Much of this binding site on a DUF695 domain-containing protein from Prevotella is nonpolar, built from a helix and neighbouring strands and bordered by loops with charged and polar groups. The chemical problem is to cover that greasy surface closely without stranding polar groups away from water. All structures here come from a model, and the effects on binding are predictions from scoring those interfaces, not measurements.

Target sequence: MIALDISLLNQKSPYYVVQDADGDLLFETDFGVKYGISFELNEGMMNYPAYVFGILNKNGQPSPNDRKLRDTILAIIEEFFRANGGVLLYICATGDGMQKYRFHLFLRWFNTYEHRDLYEIRTLEDVMDDNTPNYGAIIVEKTHPDLELILARFDDLAAFLKKPIE

Starting minibinder: DEDEAIEALIDEFEYNLHILGISRKQAKKIIRAIKKKAGDDYEKLERLMKKFIFYYIMGGSPEFKLYKRLFSDDDDDDDQ

The two are predicted to dock like this:
Amino acid sequence: MIALDISLLNQKSPYYVVQDADGDLLFETDFGVKYGISFELNEGMMNYPAYVFGILNKNGQPSPNDRKLRDTILAIIEEFFRANGGVLLYICATGDGMQKYRFHLFLRWFNTYEHRDLYEIRTLEDVMDDNTPNYGAIIVEKTHPDLELILARFDDLAAFLKKPIE
Amino acid sequence: DEDEAIEALIDEFEYNLHILGISRKQAKKIIRAIKKKAGDDYEKLERLMKKFIFYYIMGGSPEFKLYKRLFSDDDDDDDQ
């Protein structure tokens, strides 16, 4: 992953962001919630640089709706695309059973994002049938040279994941 | 019949592995691992195949790392 410009990020981000030794982005909200943000290379994504975007509440504090949190997350995503371009994958963690709520909150944040029109987004909702629904999204810049192919392949995979059990 | 349905499921899964960029050799290993775990249970086969595809797309999750270990290479030098 091309290094992020943390100084540039902090010019836009309402919460002050630092990067740790592992490359994770860290900030604390006005409500005492400590967040870690990660980008993990997806090794199997069709020869395209694709990164899994992770949002982790590191200290377990309840996190209310928070506009500064929204704007910090969007600034981090914007800096990722500025430095790296490519493909971003978002996966909602399922461990606390709140994945549907967090997924819809993220979509609301992204769909109201000032620069939303620079991107295509596709979603996976309520997939897999072991009583734990999963939610995820792919985000691709509209200027990506393989945009249509990436989206078509994702749509094919999503269709397979949604097929009923026969 | 059931055997035809299972063959069709495996073929569709194999197609999806191909579009993920997984080699034919690696795809055979993944399919063998899933069949070893699920046997001839169509619902369990489909569930594991869907889990693999979803977690492979979303890679980097703890769940995917666990699934990757479950479907790693054979314990012999067989490169099926």

The binder's first and third helices make most of the contact. Each trial applies one or more replacements to the parent, the best design up to that point.

## Trial 1: position 58

M58→F is expected to enhance affinity. In the binder's third helix, methionine lies against target strand residues L89, I91 and G136. Phenylalanine keeps these partners and adds target Y90 and L124, so a flat, rigid ring probably covers this nonpolar patch better than a flexible chain. The variant becomes the parent.

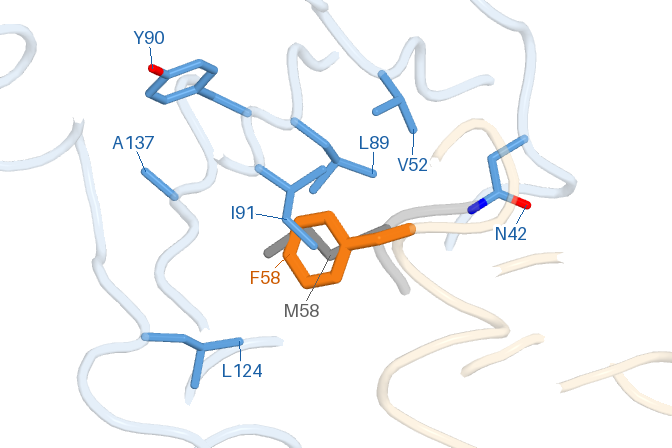
M58→F near target L89, Y90, I91 and L124, with the old side chain gray, the new one orange and target residues blue. Each close-up shows one of several predicted models, with close polar atoms joined by dashes; the text follows the consensus of the predictions, so the two can differ.

## Trial 2: position 49

With M49→F, predicted affinity is lower. Either side chain rests on target F160 from the third helix, so the ring gains no partner, while binder K50 loses its packing against target K163. The stiffer group may disturb its neighbours, and M49 stays.

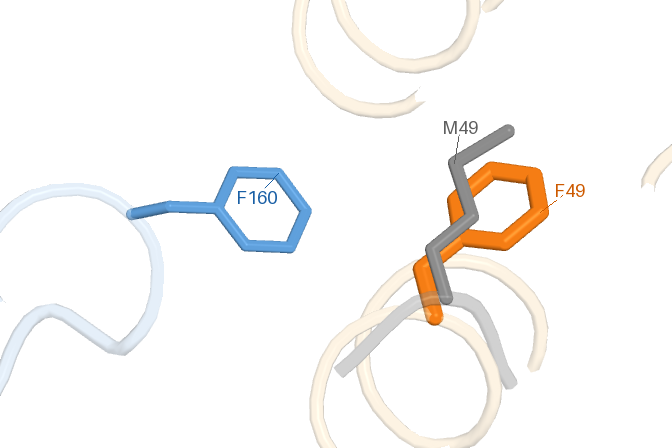
M49→F beside target F160.

## Trial 3: positions 12, 46 and 53

E12→Q/E46→D/I53→L is expected to hurt. In the first helix, neutral glutamine cannot keep glutamate's salt bridge to target K163. In the third, the shorter D46 only grazes target I165, and L53 holds target F160 but gives up the L161 contact that isoleucine makes. Any of these losses could matter, and the parent is unchanged.

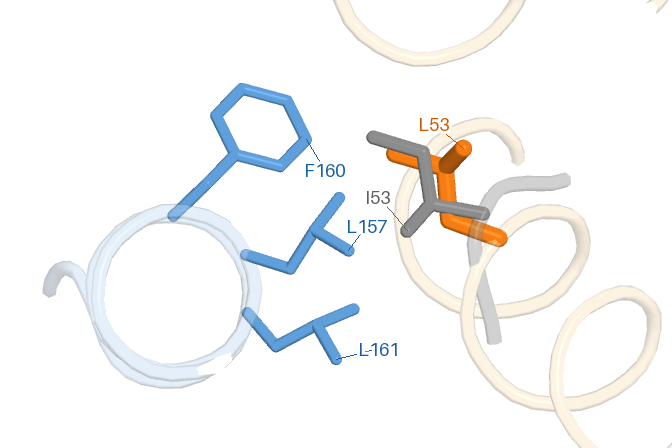
I53→L with target L157, F160 and L161.

## Trial 4: positions 54 and 57

F54→S/I57→Y is expected to be a much weaker binder, and the model cannot place it reliably. In the parent's third helix, F54 sits among target I91, V127, N134 and L161, while I57 touches target L157 and hydrogen-bonds through its backbone to target N42. Serine would leave nonpolar surface uncovered, and tyrosine may crowd its site. Neither is kept.

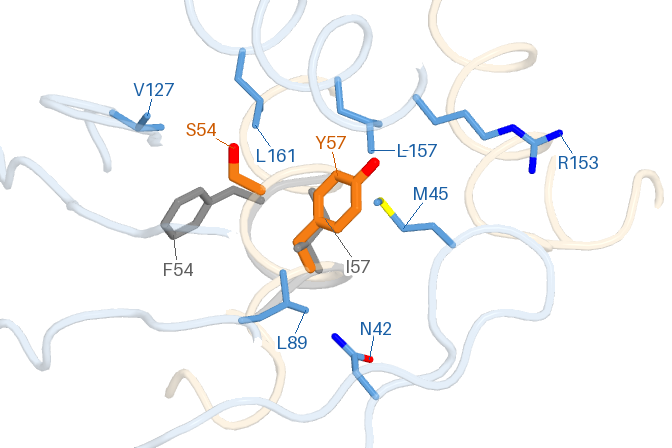
F54→S/I57→Y overlaid on the parent's pose, near target N42, V127, L157 and L161.

## Trial 5: positions 46 and 59

For E46→L/G59→R, predicted affinity is much higher. Glutamate only skims the target's terminal loop, whereas leucine settles against target F160, K163 and I165; lysine's long carbon chain can be a nonpolar partner too. Farther along the third helix, arginine packs against target N42, which glycine hardly reaches. Binder K50 also gains a hydrogen bond to the backbone of target L161. The credit cannot be divided, and both replacements enter the parent.

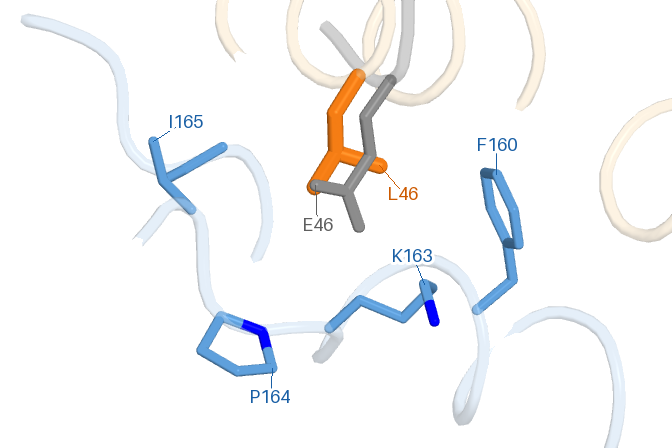
E46→L beside target F160, K163, P164 and I165.

## Trial 6: positions 20 and 53

L20→I/I53→D is expected to reduce affinity sharply, leaving no dependable model of the complex. The parent's L20, in the first helix, touches target L157, and I53 covers target F160 and L161. Burying aspartate there would strip water from a charge without offering it a partner, a likely problem, though I20 may contribute. The parent stands.

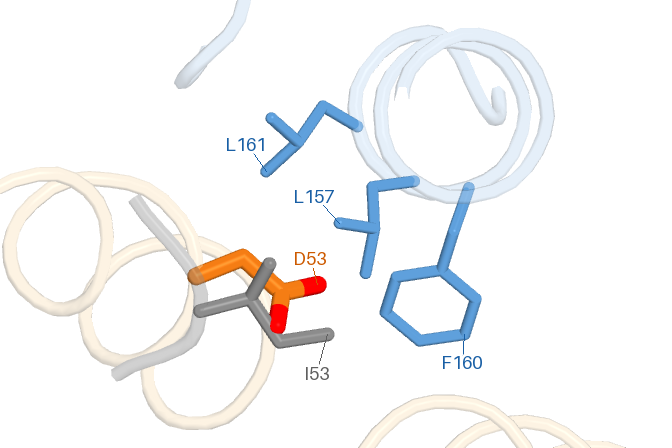
I53→D superimposed on the parent's pose, with target L157, F160 and L161.

## Trial 7: positions 16, 54 and 57

N16→P/F54→A/I57→L is expected to hurt badly. Alanine merely brushes target M128 and L161, abandoning the ring's broad contact with the strands. L57 still meets target L157 but loses the backbone bond to target N42. Proline, which tends to distort helices, keeps asparagine's contact with target F160 but not L157. The binder shifts on the target, and the variant is dropped.

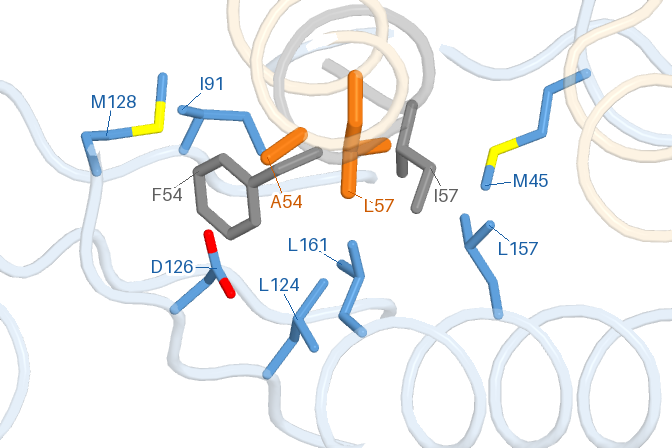
F54→A/I57→L among target I91, L124, M128, L157 and L161.

## Trial 8: position 53

I53→F is expected to be a weaker binder. The ring keeps target F160 but trades L161 for L157, and binder N16 and F54 each lose some packing. Leucine also misses target L161 in trial 3, suggesting that isoleucine's branched shape matters as well as its nonpolar character. I53 remains.

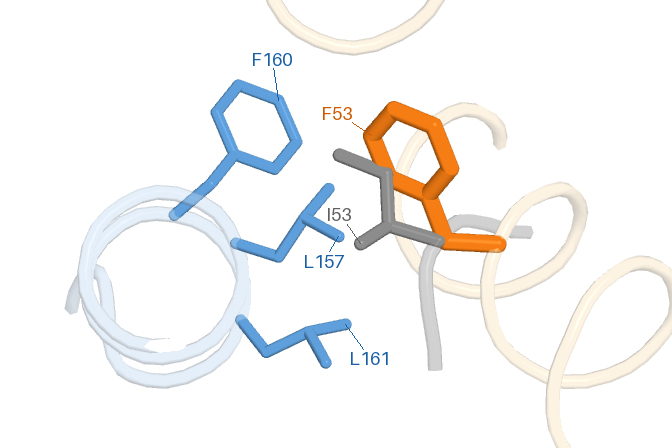
I53→F against target L157, F160 and L161.

## Trial 9: positions 12 and 54

Predicted affinity is lower with E12→G/F54→T. Glycine forfeits the salt bridge to target K163 and scarcely touches F160. Threonine hydrogen-bonds to target D126 and still meets M128, but the pose moves and binder F58 leaves target L89 and Y90. The new polar bond apparently cannot repay these losses, so the parent is retained.

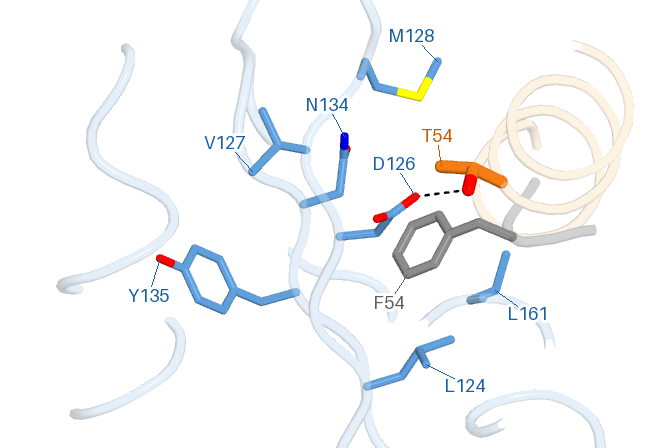
F54→T near target D126, V127, M128 and L161.

## Trial 10: positions 55 and 59

Y55→Q/R59→N is expected to reduce affinity. In the third helix, tyrosine leans on target M128 and arginine on target N42; their replacements make only glancing contact. Smaller polar groups probably cover these edges less well, though the responsible position is unresolved. Y55 and R59 stay.

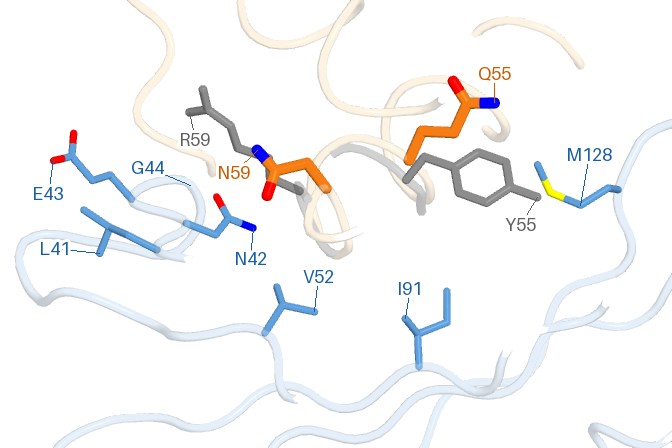
Y55→Q/R59→N with target L41, N42 and M128.

## Trial 11: position 42

Y42→W leaves predicted affinity about the same. At this third-helix position, tyrosine grazes target K163 and tryptophan grazes target E166. Neither packs firmly, so extra ring area seems to have little to act on. Binder F54 and Y55 both lose target M128, hinting that those contacts are not decisive. The parent keeps tyrosine.

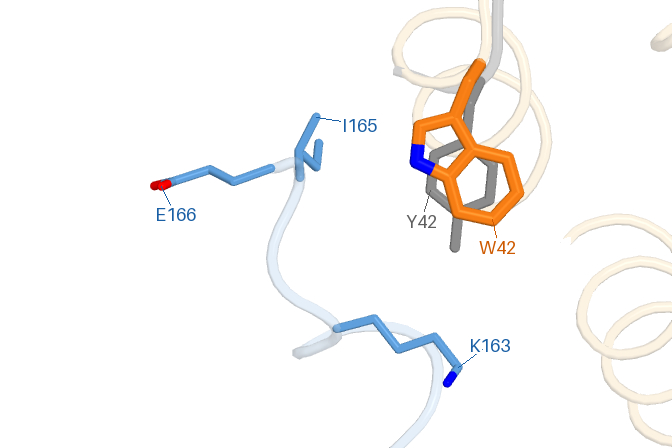
Y42→W near target K163, I165 and E166.

## Trial 12: positions 55, 58 and 60

Y55→F/F58→W/G60→K is expected to be a weaker binder. F55 has no lasting target contact, while K60, in the loop after the third helix, reaches target N42. Tryptophan meets target I91 and N134 but loses phenylalanine's hold on L89, Y90, L124 and G136, and the pose shifts. The larger ring may not fit, although it is not tested alone. Nothing is carried forward.

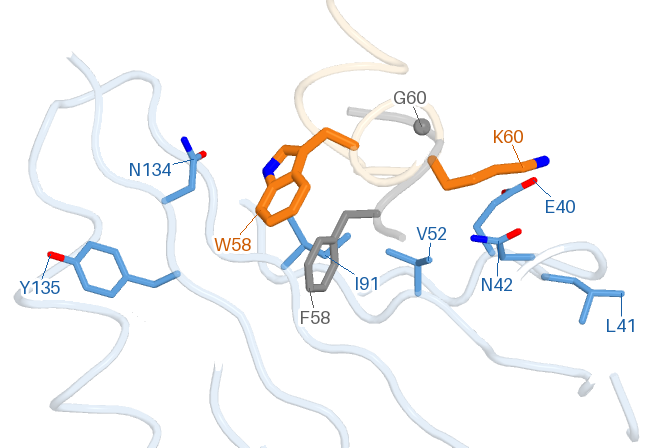
F58→W/G60→K near target N42, I91 and N134, with the parent laid onto the variant's pose.

## Trial 13: positions 19, 50 and 53

With I19→V/K50→N/I53→S, predicted affinity is far lower and the binder's placement is uncertain. In the parent, first-helix I19 covers target R153 and L157. Third-helix K50 forms a salt bridge with target D129 and hydrogen-bonds to the backbone of target L161 and K163. Shortening both, while putting polar serine against target F160 and L161, plausibly weakens several supports at once. All are discarded.

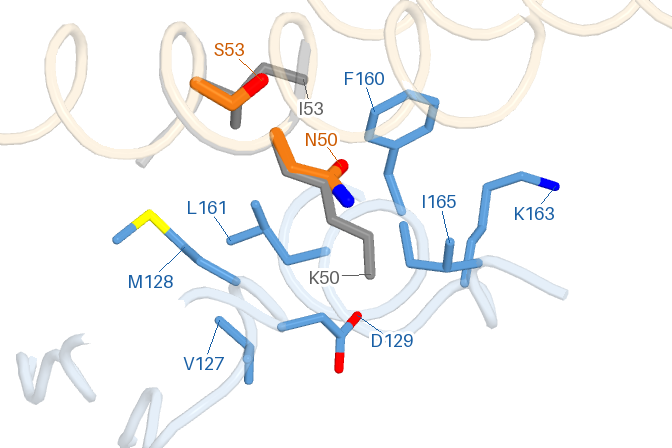
K50→N/I53→S set onto the parent's pose, with target D129, F160, L161 and K163.

## Trial 14: positions 50 and 58

K50→Q/F58→A is expected to hurt greatly, and no convincing complex emerges. Glutamine can donate hydrogen bonds but lacks lysine's reach and charge. Alanine would vacate most of the space F58 fills against target L89, I91 and L124. Either could explain the result, and the parent is kept.

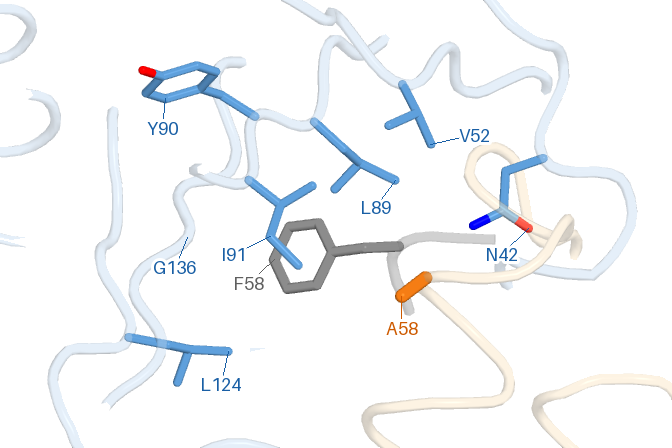
F58→A overlaid on the parent's pose, among target L89, Y90, I91 and L124.

## Trial 15: positions 58, 59 and 65

F58→D/R59→A/K65→M is expected to reduce affinity severely. Aspartate retains only target I91 from the ring's partners and brings a charge to a nonpolar patch. Alanine loses arginine's contact with target N42, and in the fourth helix methionine ends lysine's salt bridge to target E40. With losses at every altered site, the blame is unresolved and the variant is set aside.

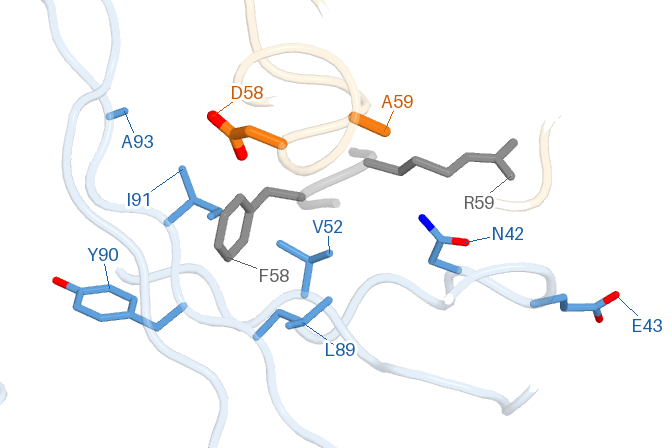
F58→D/R59→A near target N42, L89, Y90 and I91.

## Trial 16: position 50

K50→H is expected to be a far weaker binder, with no trustworthy pose. Histidine is shorter, stiffer and mostly uncharged, so it probably cannot link target D129 with the backbone of target L161 and K163. This isolates the importance of K50, which stays, and agrees with the asparagine and glutamine variants.

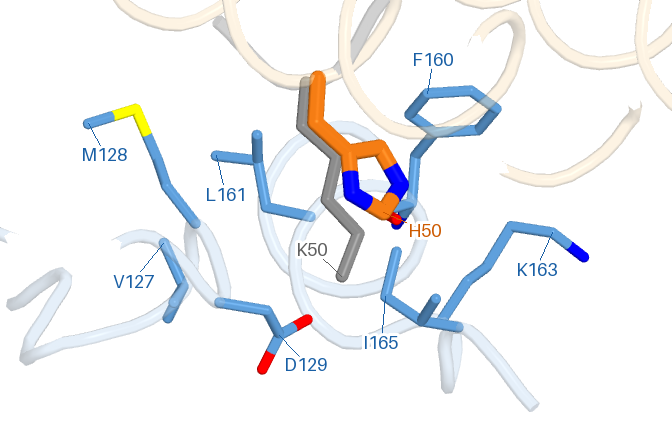
K50→H placed on the parent's pose, with target D129, L161 and K163.

## Trial 17: positions 16, 43 and 63

N16→A/E43→K/E63→I is expected to help. In the third helix, lysine keeps glutamate's contact with target I165 and adds target E166, whose negative charge may suit it, though no salt bridge appears. A16 touches the target helix less than asparagine does, but alanine generally favors helical structure. In the fourth helix, I63 loses glutamate's faint touch on target T94. The contacts explain the gain only partly, and the replacements are adopted together.

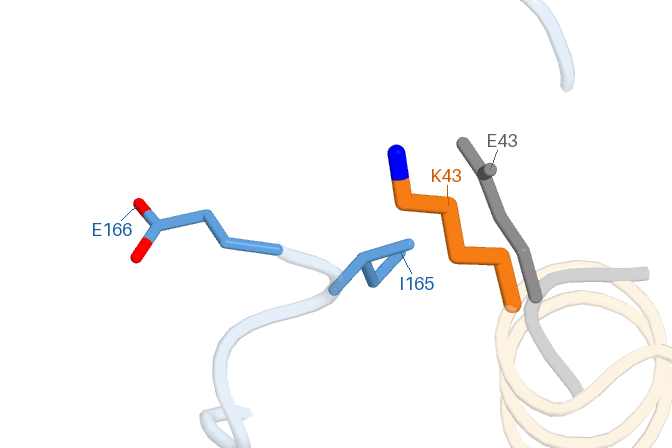
E43→K beside target I165 and E166.

## What the target wants

The best design overall comes from trial 17 and carries N16→A/E43→K/E46→L/M58→F/G59→R/E63→I. Its interface is modelled with confidence, and its predicted affinity is much higher than that of the start.

Final sequence: DEDEAIEALIDEFEYALHILGISRKQAKKIIRAIKKKAGDDYKKLLRLMKKFIFYYIFRGSPIFKLYKRLFSDDDDDDDQ

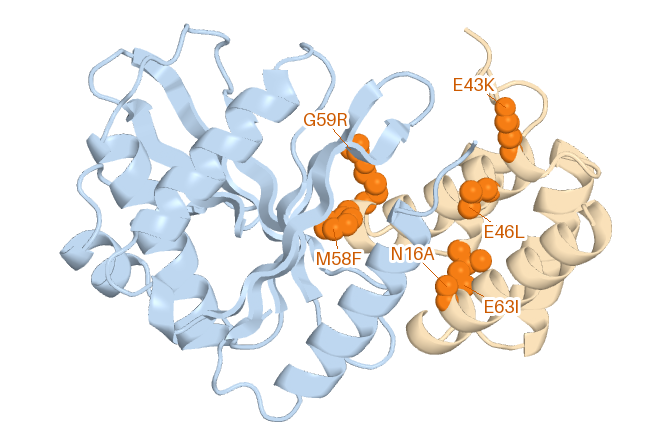
The final complex, with the target pale blue, the binder pale orange and side chains that differ from the start as orange spheres.

The predictions favor a closely fitted nonpolar face on the binder's third helix. F58 covers target L89, I91 and L124, F54 lies between the target's strands and L161, and I53 fits target F160 and L161. Binder I19, L20 and I57 gather on target L157, while M49 and L46 meet target F160.

Around this core, they favor lysine at binder position 50, bonded to the backbone of target L161 and K163. Binder E12 pairs with target K163, the backbone of binder Y56 and I57 bonds to target N42, and R59 finishes against target I91 and N134. The evidence for E12, K43, L46 and R59 comes only from combined replacements.

The predictions argue against small or polar side chains at binder positions 53, 54 and 58, and against shorter substitutes for K50. They also discourage bulk for its own sake: phenylalanine is expected to help at 58 but hurt at 49 and 53, so a ring seems useful only where the target offers a matching space.